The nanobody covered a surface of a bacterial KaiB domain protein made of an exposed hydrophobic loop, a neighboring strand and parts of the flanking helices. All structures and binding effects described here were computed, and only experiments could confirm them.

Target sequence: MYSLTLFITGNGPASARAEQNLRRICDHAMDGQVRLEIVDVLQSPELAEEEGILATPTLIKRAPPPIRRLIGDLSDEAQVLAGLDFYPSH

Starting nanobody: EVQLVESGGGLVQPGRSLTLSCAASGFTVSTALMTWYRQAPGKQRELVAFILSGSTSYADSVKGRFTISRDNAKNSIYLQMNSLRPEDTALYYCAAAERKGIGLLEGWPYWGQGTQVTVSS

Modelled complex:
């Protein structure tokens, strides 16, 4: 089970692209293996501070270890999966 | 050892300008995600600006007034703050994370100690 949190800023185009891309990747490649949370730093600044968020969008894999942090709009599915240490079955 | 040292803060009048500096050691700023944060008394820390490669981004509250920049020769970043307002009063922090592709490297981020900016009549 993967635990993912996506930090975004408001509802602008960059936030929308990152969320859309992440949900597509989770549905297409990770099929039911993901618990996904979306956090808007404007509404939950305490969470962004606790996680040391330096930019948005930022995706954090909290579980399984190790913790991974990815930045950007998450448009390249292969790079995202590799960055999360997710390797589909052969 | 990674260190970030901010400088350039001070007391300035509204409408004036100030330039903050963040000198980095232990890593190269040119390939890192570099960020300015600020925290006013009684408020949560706010992301002000970041620079990654050639791309910059700003909080809406400072867009058009503040400019983040990088000087690779001095291994430093700067925040040029124009048209300062009393609500810009805060402790300003520099922060950094190295990256490989879209992934941030483990052991990051690192934070500086902060430099105080006070905008008052």
């Amino acid at each position: 089970m993967y635990s993912l949190t996506l930090f975004i800023t408001g509802n602008g185009p960059a936030s929308a692209r990152a969320e859309q891309n992440l949900r597509r990747i989770c549905d297409h490649a990770m099929d039911g293996q993901v618990r996904l949370e979306i956090v808007d730093v404007l509404q939950s600044p305490e969470l962004a501070e606790e996680e040391g968020i330096l930019a948005t969008p930022t995706l954090i894999k909290r579980a399984p270890p190790p913790i991974r942090r990815l930045i950007g709009d998450l448009s390249d599915e292969a790079q995202v999966l590799a960055g999360l240490d997710f390797y589909p079955s052969h | 050892e990674v260190q970030l040292v901010e400088s350039g803060g001070g007391l300035v009048q509204p409408g004036r300008s100030l330039t903050l500096s963040c000198a980095a050691s232990g890593f190269t700023v040119s390939t890192a995600l570099m960020t300015w944060y600020r925290q006013a008394p009684g408020k949560q820390r706010e992301l002000v600006a970041f620079i990654l490669s050639g791309s910059t981004s700003y909080a809406d509250s400072v867009k058009g007034r503040f400019t983040i920049s990088r000087d690779n020769a001095k291994n430093s970043i700067y925040l040029q703050m124009n048209s300062l307002r009393p609500e810009d009063t805060a402790l300003y922090y520099c922060a950094a994370a190295e990256r490989k592709g879209i992934g941030l490297l483990e052991g990051w981020p690192y934070w500086g100690q902060g430099t105080q900016v006070t905008v008052s009549s």

Numbering is sequential along each chain and follows no antibody scheme. At the start, target Leu54 lay among binder Leu33, Thr35, Tyr37, Leu47, Ala95, Pro109 and Trp111. The binder's CDR3 loop paired with the target strand at Arg69 and Ile71, while framework Arg45 formed a salt bridge with target Glu49. Each round edited the best nanobody so far, called the template.

## Round 1

Computed against the template, Phe50→Trp with Ala96→Asp was strongly negative for binding. Phe50 in CDR2 had rested on target Ala55, and Ala96 in CDR3 had grazed target Leu54. The variant could not be placed reliably; either the larger ring or the new charge may have been responsible.

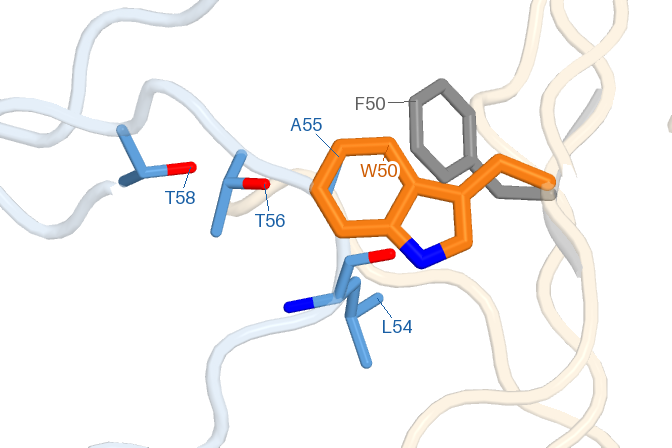
Phe50→Trp overlaid on the template pose, with the old side chain gray, the new one orange and target Leu54, Ala55 and Thr56 blue. In every panel, a dashed line is a polar contact in that particular model; the text counts only contacts that most of the models share.

## Round 2

From what the model said, Thr35→Phe, Leu52→Tyr and Ala95→Met likely diminished binding greatly. Thr35 in CDR1 had hydrogen-bonded to the backbone of target Leu54, which Ala95 also touched, while Leu52 in CDR2 met target Ile71. No dependable pose emerged, perhaps because larger side chains crowded the space for target Leu54.

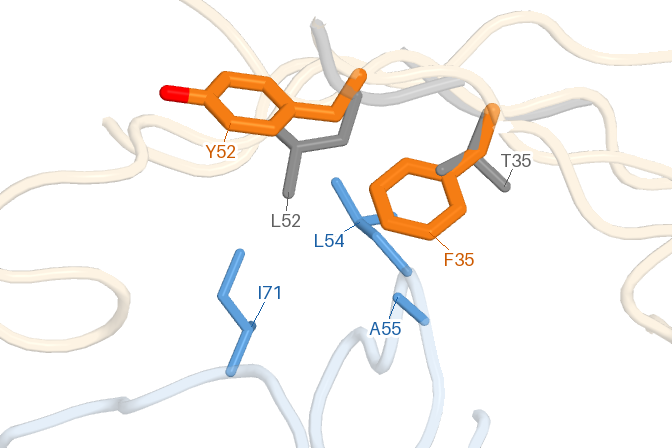
Thr35→Phe and Leu52→Tyr overlaid on the template pose, near target Leu54, Ala55 and Ile71.

## Round 3

The model said that Ile102→Gly with Glu106→Phe greatly strengthened the interface, and this variant became the template. In CDR3, Ile102 had packed against target Leu70, Gln79 and Val80 and shared a backbone hydrogen bond with target Ile71. Glu106 had formed a salt bridge with target Arg68.

The pose shifted. Gly102 made no lasting contact, and binder Leu104 inherited the role of Ile102. Phe106 in turn took over Leu104's backbone bond to target Arg69 and its packing against target Ile71, from which binder Leu52 drew back. In effect, the strand pairing slid by two residues. Glycine's flexibility and phenylalanine's nonpolar ring may have favored this register, but neither edit was tested alone.

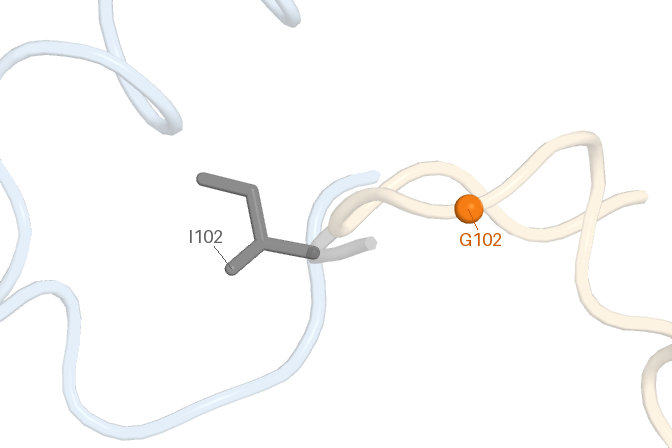
Ile102→Gly, with the old binder overlaid on the new pose.

## Round 4

Thr35→Trp with Ala96→His seemed to diminish predicted affinity sharply. Both original residues had bordered target Leu54, Ala96 only marginally. The variant's placement was uncertain, but tryptophan removed the hydrogen-bonding hydroxyl and was probably too large for the site.

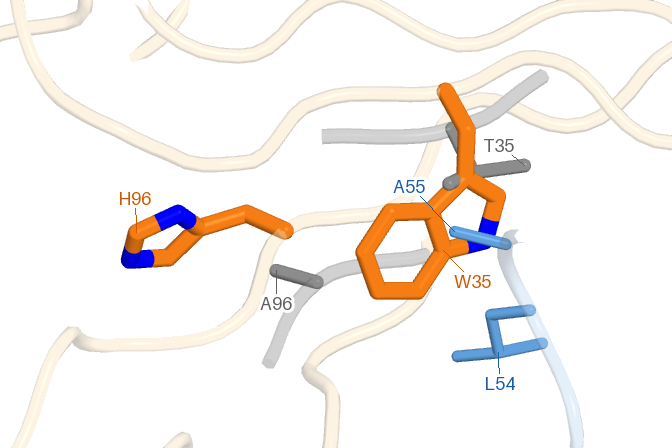
Thr35→Trp and Ala96→His beside target Leu54 and Ala55.

## Round 5

Compared with the template, Ala95→Phe with Leu105→Arg was computed to be strongly negative for binding. Ala95 had touched target Leu54, and Leu105 in CDR3 had lain against target Arg68, Leu70 and Gly83. With no reliable pose, crowding of target Leu54 and repulsion from target Arg68 both remained plausible causes.

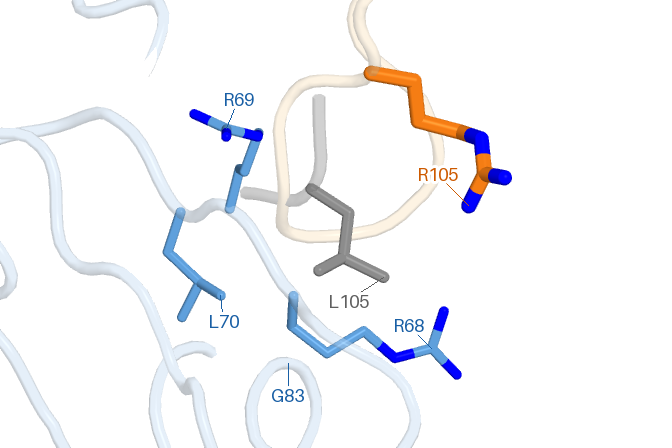
Leu105→Arg overlaid on the template pose, near target Arg68, Leu70 and Gly83.

## Round 6

By the model's account, Leu33→Gly with Leu105→Phe likely reduced binding severely. Leu33 in CDR1 had spanned target Leu54, Ala55 and Ile71, linking loop and strand. Glycine could not supply that nonpolar bridge, and phenylalanine may have fitted poorly at 105, though no trustworthy structure showed this.

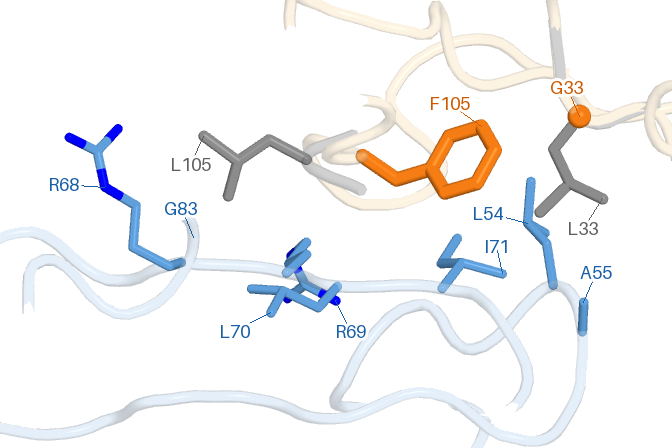
Leu33→Gly and Leu105→Phe overlaid on the template pose, near target Leu54, Ala55, Arg68 and Leu70.

## Round 7

In the model, Thr35→Asp, Gly107→Ala and Pro109→Val greatly weakened the interface. In CDR3, Pro109 had rested on target Gly52 and Leu54, and Gly107 had brushed target Arg69. The pose became uncertain, possibly because aspartate put a charge beside target Leu54 or because CDR3 changed shape.

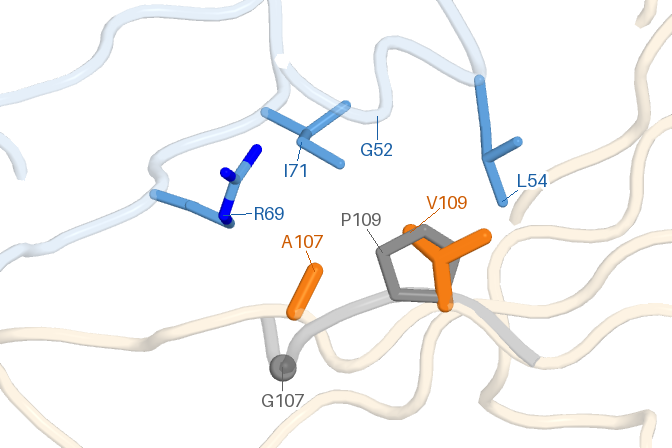
Pro109→Val and Gly107→Ala overlaid on the template pose, near target Gly52, Leu54 and Arg69.

## Round 8

Leu33→Tyr, Gly107→Trp and Pro109→Glu appeared to lower modelled affinity steeply. Two nonpolar neighbors of target Leu54 became more polar, and the glycine near target Arg69 became bulky. No convincing pose was found, and any of the three could have been at fault.

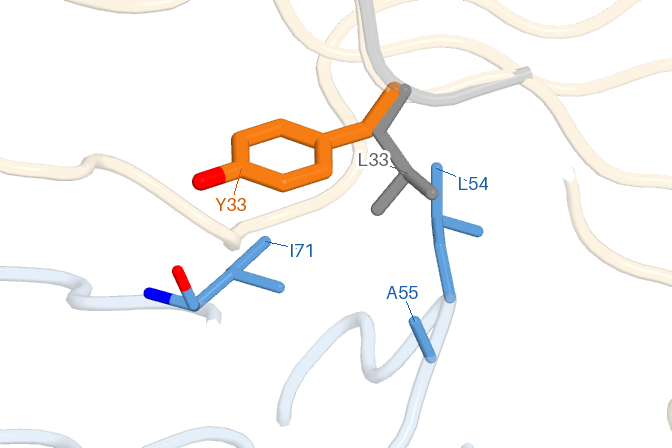
Leu33→Tyr overlaid on the template pose, near target Leu54, Ala55 and Ile71.

## Round 9

For Phe50→Val, Ala96→Val and Gly107→Glu, the computed effect on binding was strongly negative. Of the original residues, only Phe50 had made substantial contact, with target Ala55. Valine may have fallen short of it, but the pose was unresolved and, as in round 1, position 96 had changed too.

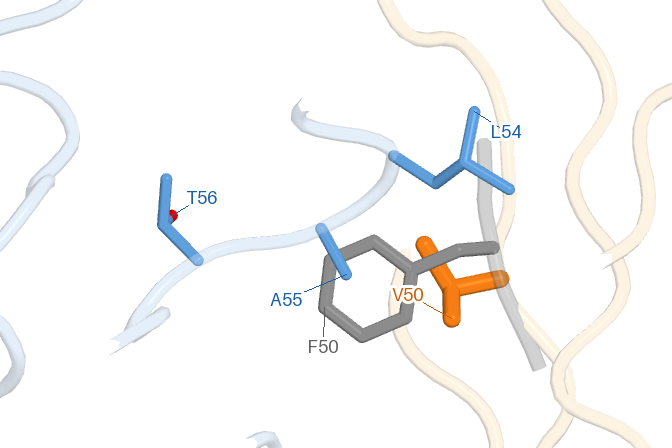
Phe50→Val beside target Leu54, Ala55 and Thr56.

## Round 10

According to the model, Leu33→Trp, Thr35→Gly and Leu104→Phe likely diminished binding greatly. Leu33 and Thr35 had flanked target Leu54, while Leu104 sat against target Leu70, Gln79 and Val80. Disturbing both hydrophobic sites at once may explain why no clear pose remained.

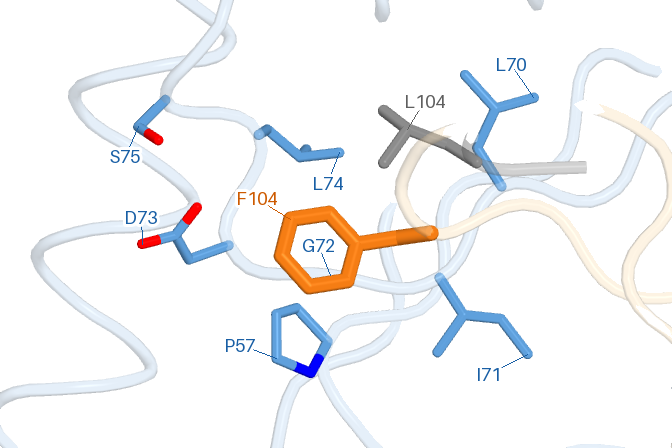
Leu104→Phe overlaid on the template pose, near target Leu70, Ile71 and Leu74.

## Round 11

The model indicated that Leu105→Ile, Gly107→Glu and Trp108→Asp strengthened the interface, and all three entered the template. Trp108 in CDR3 had lain against target Glu51, Gly52 and Arg69; Asp108 instead formed a salt bridge with that arginine. Ile105 kept contact with target Arg68 and Gly83 but lost Leu70, and Glu107, like the glycine before it, only grazed target Arg69.

The new charge pair was a plausible source of the gain, although no variant isolated it. The gain came despite binder Lys100 now lying near the similarly charged target Arg68.

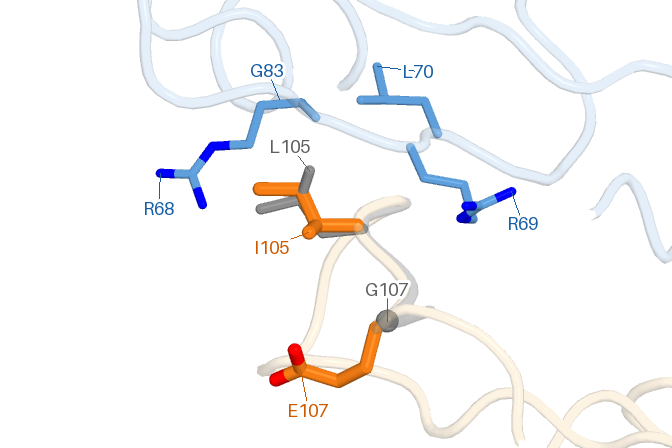
Leu105→Ile and Gly107→Glu beside target Arg68, Arg69, Leu70 and Gly83.

## Round 12

Lys100→Leu, Leu104→Val and Glu107→Pro seemed to cut predicted affinity sharply. Any relief from removing the positive charge near target Arg68 was outweighed, and the variant had no reliable pose. Valine may have been too short to reach target Val80, or proline may have distorted CDR3 near target Arg69.

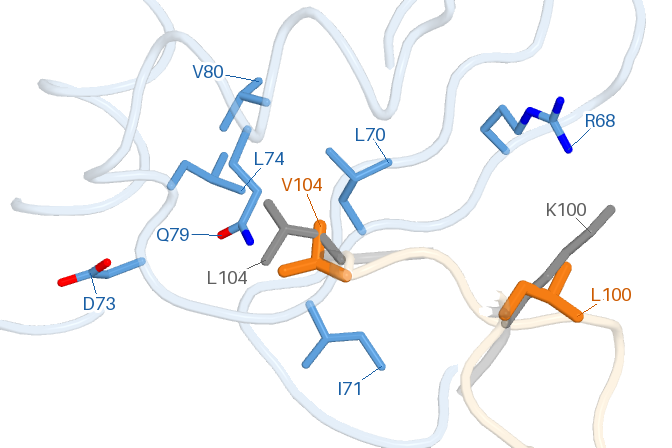
Leu104→Val and Lys100→Leu beside target Arg68, Leu70, Gln79 and Val80.

## Round 13

Set against the template, Leu52→Asn, Ala95→Ile and Leu104→Ser gave a strongly negative computed result for binding. Leu52 had scarcely reached target Ile71, so added bulk beside target Leu54 or lost packing against target Leu70 and Val80 seemed likelier causes. The pose was too uncertain to decide.

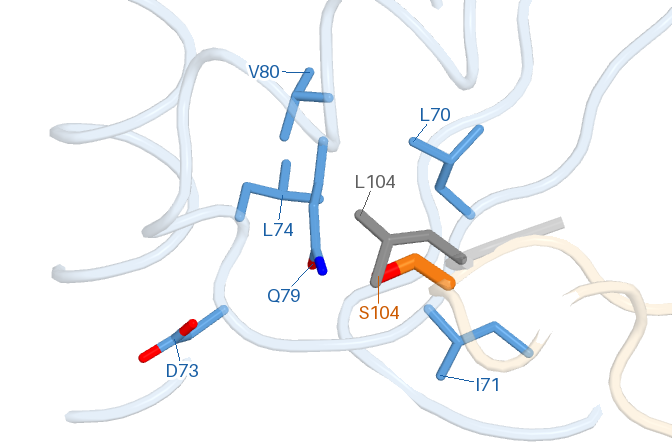
Leu104→Ser beside target Leu70, Ile71, Gln79 and Val80.

## Round 14

From the model's estimate, Ile105→Tyr with Phe106→Leu likely reduced binding by a large margin. Tyr105 packed against target Arg68 and hydrogen-bonded to it, but lost target Gly83. Leu106 preserved the backbone bond to target Arg69 and the packing against target Ile71. Elsewhere, binder Leu52 regained target Ile71, and binder Pro109 lost target Gly52. These modest changes did not explain so large a decline.

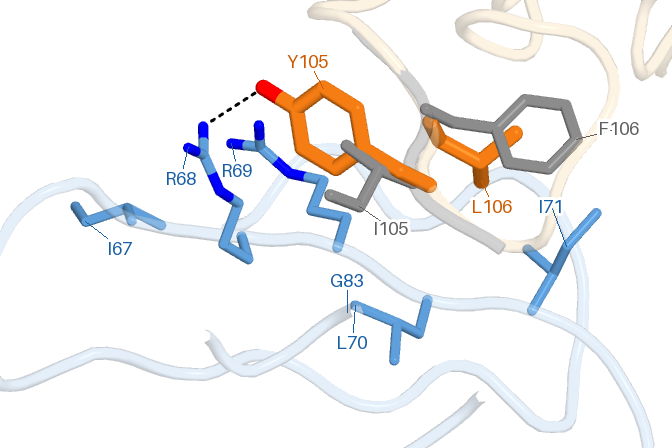
Ile105→Tyr and Phe106→Leu beside target Arg68, Arg69, Ile71 and Gly83.

## Round 15

The model said that Leu33→Met with Leu104→Glu severely weakened the interface. Methionine kept a nonpolar side chain at the position facing target Leu54, whereas glutamate brought charge to the one facing target Leu70 and Val80. The latter seemed costlier, though no dependable pose supported that inference.

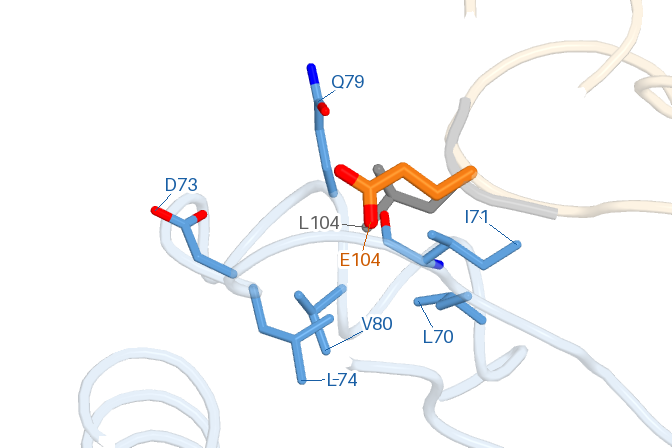
Leu104→Glu beside target Leu70, Ile71, Gln79 and Val80.

## Round 16

Asp108→Glu with Pro109→Thr appeared to diminish computed affinity greatly. Despite keeping its charge, Glu108 lost the salt bridge to target Arg69 and found no steady partner. Thr109 still touched target Leu54 but no longer Gly52. The bridge may have depended on aspartate's length, proline's rigidity or both.

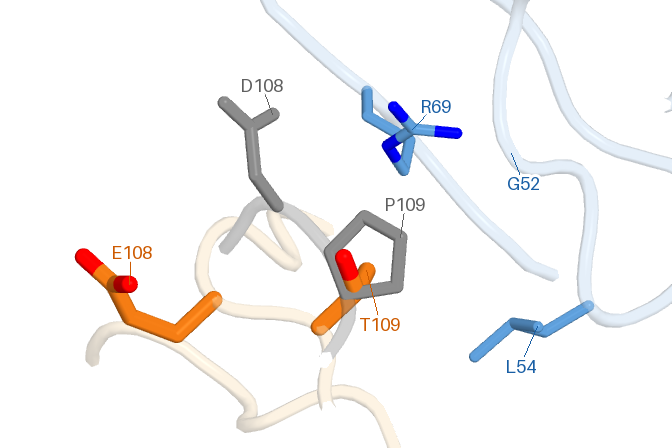
Asp108→Glu and Pro109→Thr beside target Gly52, Leu54 and Arg69.

## What the predictions favored

The best design came from round 11 and was predicted to bind far better than the start. It carried Ile102→Gly, Leu105→Ile, Glu106→Phe, Gly107→Glu and Trp108→Asp.

Final nanobody: EVQLVESGGGLVQPGRSLTLSCAASGFTVSTALMTWYRQAPGKQRELVAFILSGSTSYADSVKGRFTISRDNAKNSIYLQMNSLRPEDTALYYCAAAERKGGGLIFEDPYWGQGTQVTVSS

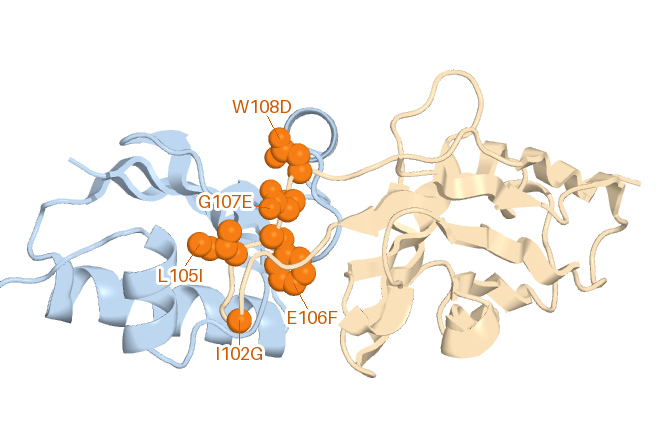
The final complex, with the target pale blue, the binder pale orange and side chains that differ from the start as orange spheres.

The predictions favored a snug, mostly nonpolar cradle for target Leu54 and Ala55, built from binder Leu33, Leu47, Phe50, a small Ala95, Pro109 and Trp111. Binder Thr35 and Tyr37 added hydrogen bonds to the target backbone, and Arg45 paired with target Glu49. Along the strand, the preferred binder offered backbone pairing through an aliphatic Leu104 and an aromatic Phe106, a branched nonpolar residue at 105, and a short acid at 108 facing target Arg69.

Because edits always came in groups, the cautions for single positions remained inferences. The predictions disfavored variants that added bulk or charge around target Leu54, stripped side chains from its cradle, or replaced binder Leu104 or Pro109.